The target is an exonuclease domain-containing protein, or possibly one domain of it.

Target sequence: MSRDNYYRSLLVKLITDNTLILDTETTGLDEKAEIIEVSIIDLKGNVLLDTLIKPKRKIPVDAINIHGITNEMVKDAPLWEDIYKEFRKIVKSADLVFIYNERYDKRLIMQTCRLSEVPSPTFKSACVMKLMAQWNGEKKRNGEYLFKSLDFIARLRKVQIEGQKHRSLTDCKTVLSIINSFLNL

Starting binder sequence: MKVKMKDLKEKVKKSKGISEEALNSLVYYLVKYGLMRILNEGASSSDDFVFEVDEEEYQKIMKVINQ

All structures and binding outcomes here are computed predictions, not experimental measurements.

Q: The starting minibinder is the first reference. Its loop residue F49 rests against the target's L29 and D30. What does F49L do?

A: It is predicted to diminish binding. Leucine only grazes L29 and misses D30, probably because it is smaller than the ring. New contacts elsewhere do not compensate.

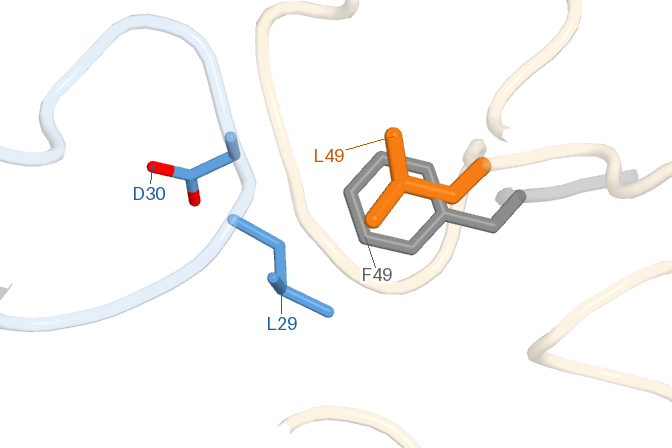
F49L beside target L29 and D30, with the old side chain gray, the new one orange and target residues blue. These views use one predicted model apiece and draw its polar contacts as dashes; a bond that most other predictions lack is treated as absent in the text.

Q: Binder I38, also in a loop, touches target L29. How does I38Y fare?

A: Predicted binding diminishes sharply. Tyrosine keeps L29, reaches target D30 and hydrogen-bonds to target E31, but binder E21 and S25 lose contacts with target V61 and D62. The bulky ring may be accommodated at the second helix's expense.

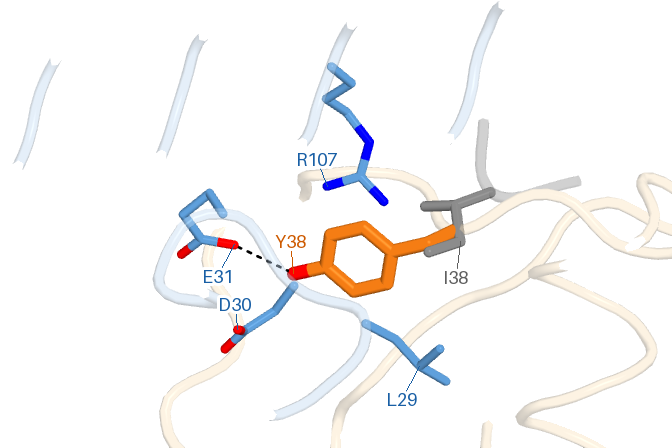
I38Y with target L29, D30, E31 and R107.

Q: In the binder's second helix, S25 sits against target D62 and I66 and hydrogen-bonds to N65 and the D62 backbone. What follows from S25E?

A: The mutation is predicted to diminish binding greatly. Glutamate still bonds to N65 but loses the backbone bond, and binder Y28 parts from target H67. A longer side chain probably fits poorly, and its charge may repel D62.

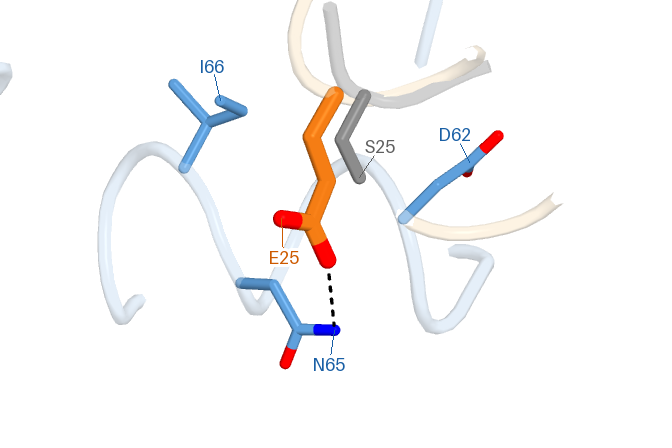
S25E with target D62, N65 and I66.

Q: What about S25V, which puts a nonpolar side chain at that hydrogen-bonding site?

A: Binding is again expected to diminish steeply. The binder shifts position, and valine touches target A63 and I66 with neither of serine's hydrogen bonds. Together, the two rounds suggest a need for a small hydrogen-bond donor.

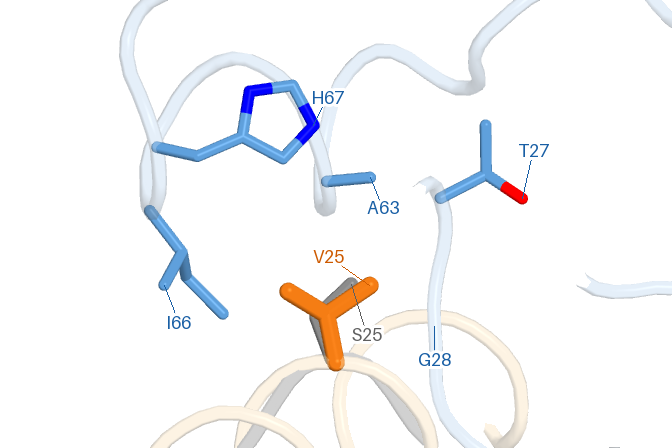
S25V with target A63, I66 and H67, the old binder overlaid on the new pose.

Q: Binder K32, on the same helix, forms salt bridges with target D23 and E25, hydrogen-bonds to the T24 backbone and touches Y104. Its own backbone bonds to target N101. What happens with K32I?

A: The prediction is greatly diminished binding. The N101 and Y104 contacts survive, but both salt bridges and the T24 bond vanish. Isoleucine has no charge to offer this acidic site, which likely explains the drop.

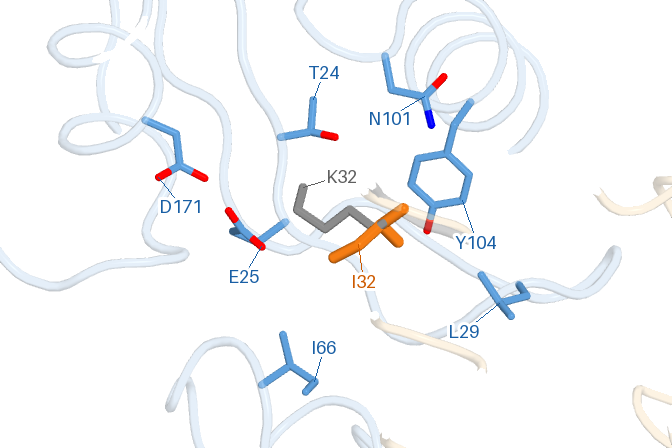
K32I with target T24, E25, N101 and Y104.

Q: K32Q sets a neutral, polar side chain where lysine meets target D23 and E25. What is the effect?

A: This too is predicted to diminish binding markedly. Glutamine hydrogen-bonds to E25 and retains N101 and Y104, but loses D23 and T24. A neutral hydrogen bond appears a poor substitute for positive charge.

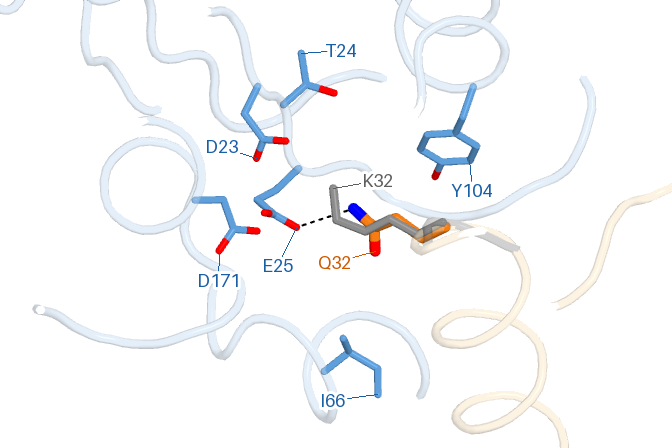
K32Q with target D23, T24, E25 and Y104.

Q: Binder V31 lies against target L29 and Y104, with a backbone hydrogen bond to N101. How does V31E compare?

A: Modelled binding diminishes heavily, although glutamate keeps those contacts and adds salt bridges to target R103 and R107. Stripping water from a carboxylate between nonpolar groups may cost more than the bridges return.

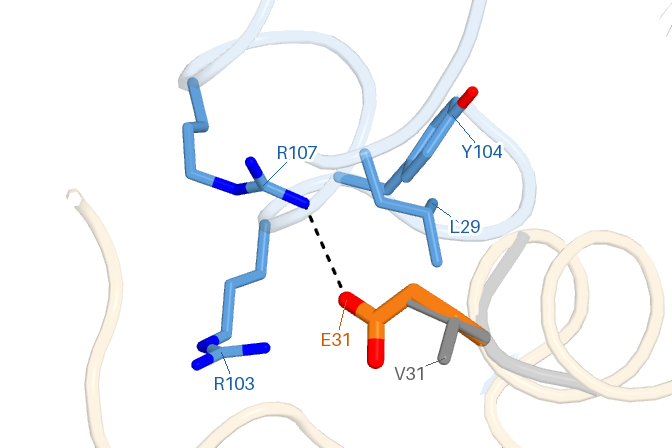
V31E with target L29, R103, Y104 and R107.

Q: Binder Y33 contacts target S149, L150 and H166 and hydrogen-bonds to H166 and D171. What comes of Y33I?

A: It is expected to diminish binding. Isoleucine touches only S149, apparently lacking both the reach and the hydroxyl to engage the others.

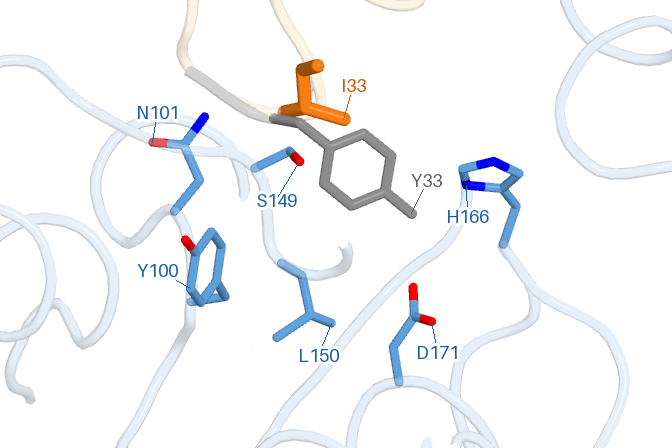
Y33I with target S149, L150, H166 and D171.

Q: K32E reverses the charge of the binder lysine paired with target D23 and E25. Where does that lead?

A: Predicted binding diminishes drastically, and the binder can no longer be placed reliably on the target. Repulsion between acids is a likely cause, in keeping with the other mutations that remove this positive charge.

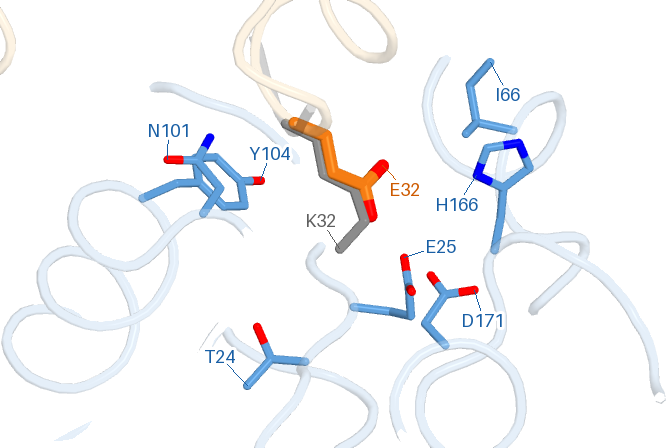
K32E with target T24, E25 and D171.

Q: Y33F removes only the hydroxyl from the binder tyrosine that bonds to target H166 and D171. What results?

A: Binding is predicted to diminish severely. The ring keeps S149, L150 and H166 and gains target Y100, but both hydrogen bonds go, as does the one between binder S25 and target N65. The hydroxyl seems important, though the contacts do not clearly explain why phenylalanine fares worse than isoleucine.

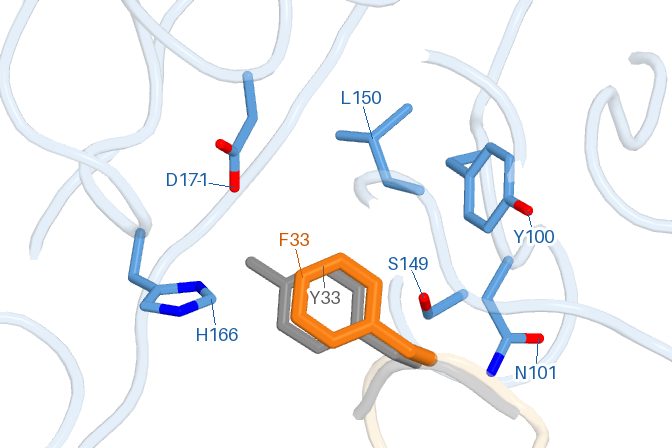
Y33F with target Y100, L150, H166 and D171.

Q: And Y33N, with a short polar side chain replacing the tyrosine that spans target S149 to D171?

A: The computed effect is diminished binding, though less severely than with phenylalanine. Asparagine contacts only S149. It can form hydrogen bonds, but is probably too short to reach H166 and D171.

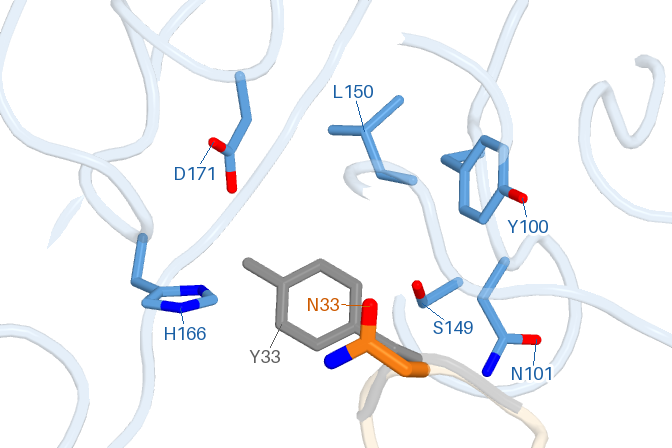
Y33N with target S149, L150, H166 and D171.

Q: Binder Y29, in the second helix, leans on target I66 and H166. What does Y29N bring?

A: It is predicted to diminish binding sharply, and no trustworthy placement of the binder emerges. The broad ring presumably provides support that a small amide cannot.

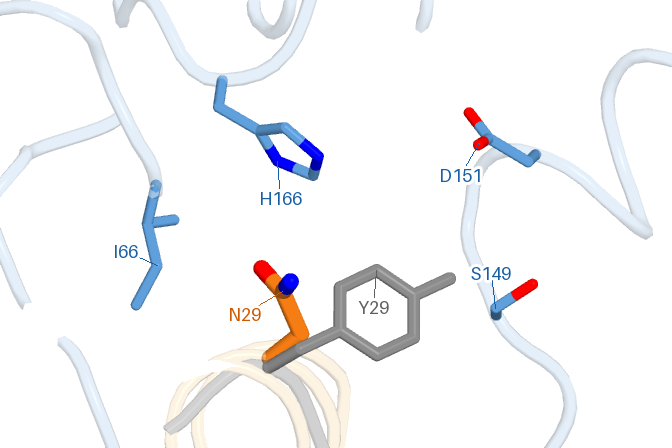
Y29N with target I66 and H166.

Q: F49R puts a positive charge where the binder's ring covers target L29 and D30. How does it perform?

A: Expected binding diminishes. Arginine forms a salt bridge with D30 but leaves L29. As leucine also loosened that contact, covering L29 may matter more than pairing with the acid.

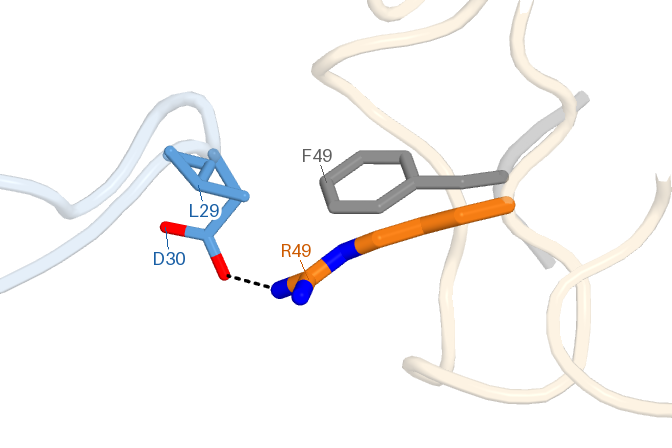
F49R with target L29 and D30.

Q: V31D places a short acid where the binder's valine meets target L29 and Y104. What happens?

A: A large drop in binding is predicted, and the binder's position becomes uncertain. As with glutamate, a negative charge seems ill suited to this nonpolar patch.

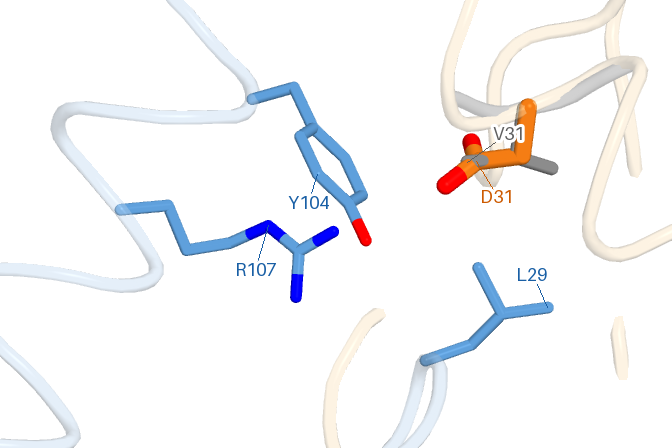
V31D with target L29, Y104 and R107.

Q: Binder N24, early in the second helix, touches target D62. What does N24R do?

A: It is predicted to boost binding, and this design becomes the reference. Arginine still touches D62, so the contacts alone do not explain the gain. Attraction between their opposite charges is a plausible reason.

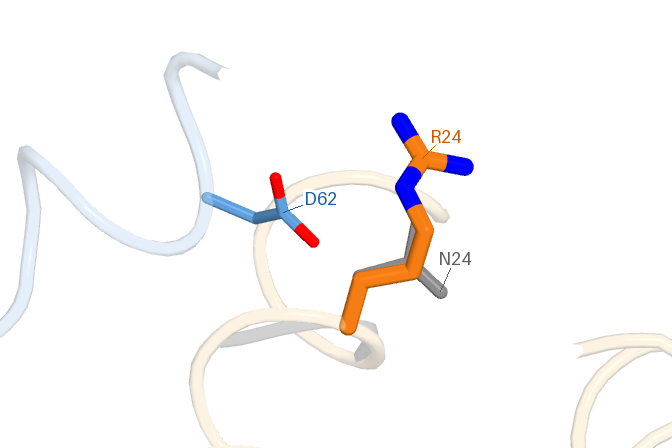
N24R with target D62.

Q: With N24R in place, binder Y29 touches only target H166. How does Y29N fare in this setting?

A: Once more it is predicted to diminish binding greatly. Asparagine touches target I66 instead of H166, while binder S25 loses its bond to target N65 and binder Y28 loses target H67. The ring may help seat the whole helix.

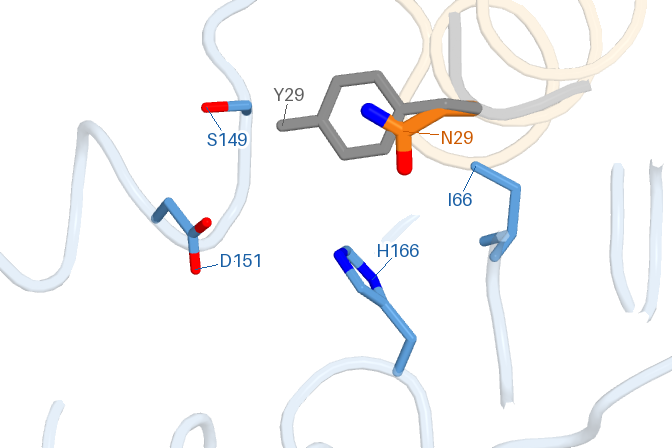
Y29N with target I66 and H166.

Q: Binder E21, near the start of that helix, touches target V61 and hydrogen-bonds to N65. What is the result of adding E21V to the N24R reference?

A: The prediction is boosted binding, so the mutation is carried forward. Valine gives up the N65 bond but contacts both V61 and D62. It may suit the nonpolar V61 better, and it removes a negative charge near D62.

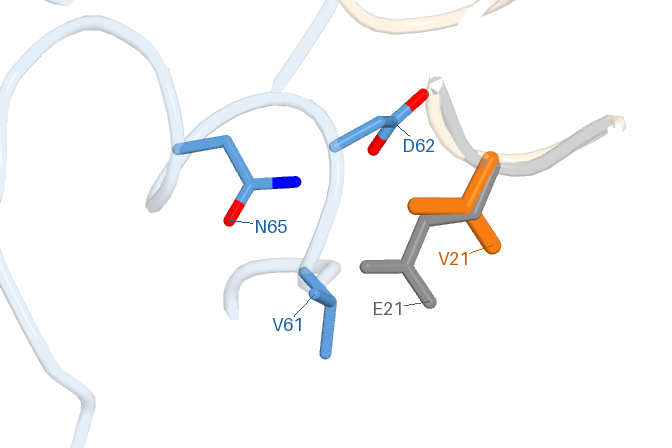
E21V with target V61, D62 and N65.

The best design overall carries E21V and N24R and is predicted to bind better than the start. Its interface is modelled with confidence, and there binder R24 forms a salt bridge with target D62.

Final binder sequence: MKVKMKDLKEKVKKSKGISEVALRSLVYYLVKYGLMRILNEGASSSDDFVFEVDEEEYQKIMKVINQ

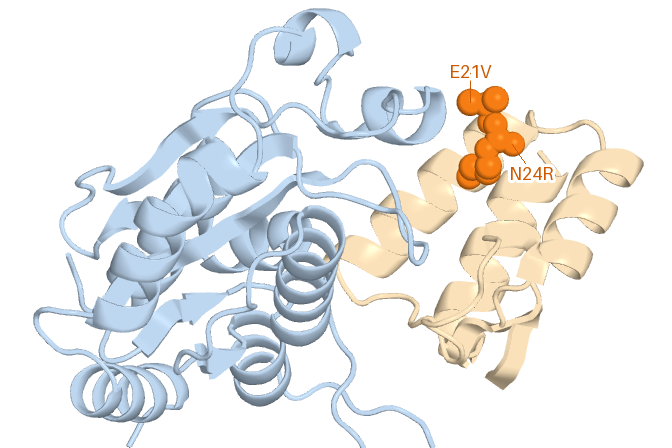
The whole final complex, with the target pale blue, the binder pale orange and the mutated side chains as orange spheres.

The predictions favor a binder whose second helix carries the interface. They call for lysine at binder position 32 against target D23 and E25, tyrosine at 33 to hydrogen-bond with target H166 and D171, and a large ring at 29 beside H166. Position 25 appears to need a small donor such as serine for the target's D62 backbone and N65. Binder Y28, never mutated, also bonds to target T26.

Around target L29, the predictions favor nonpolar cover from binder V31, I38 and F49. Near target V61 and D62, they favor a small nonpolar side chain at binder position 21 and a positive one at 24.

They argue against removing the charge at binder position 32, placing acids at 25 or 31, enlarging 25 or 38, and replacing the aromatic residues at 29, 33 and 49. A new salt bridge is no guarantee either: those gained at 31 and 49 both came with diminished predicted binding.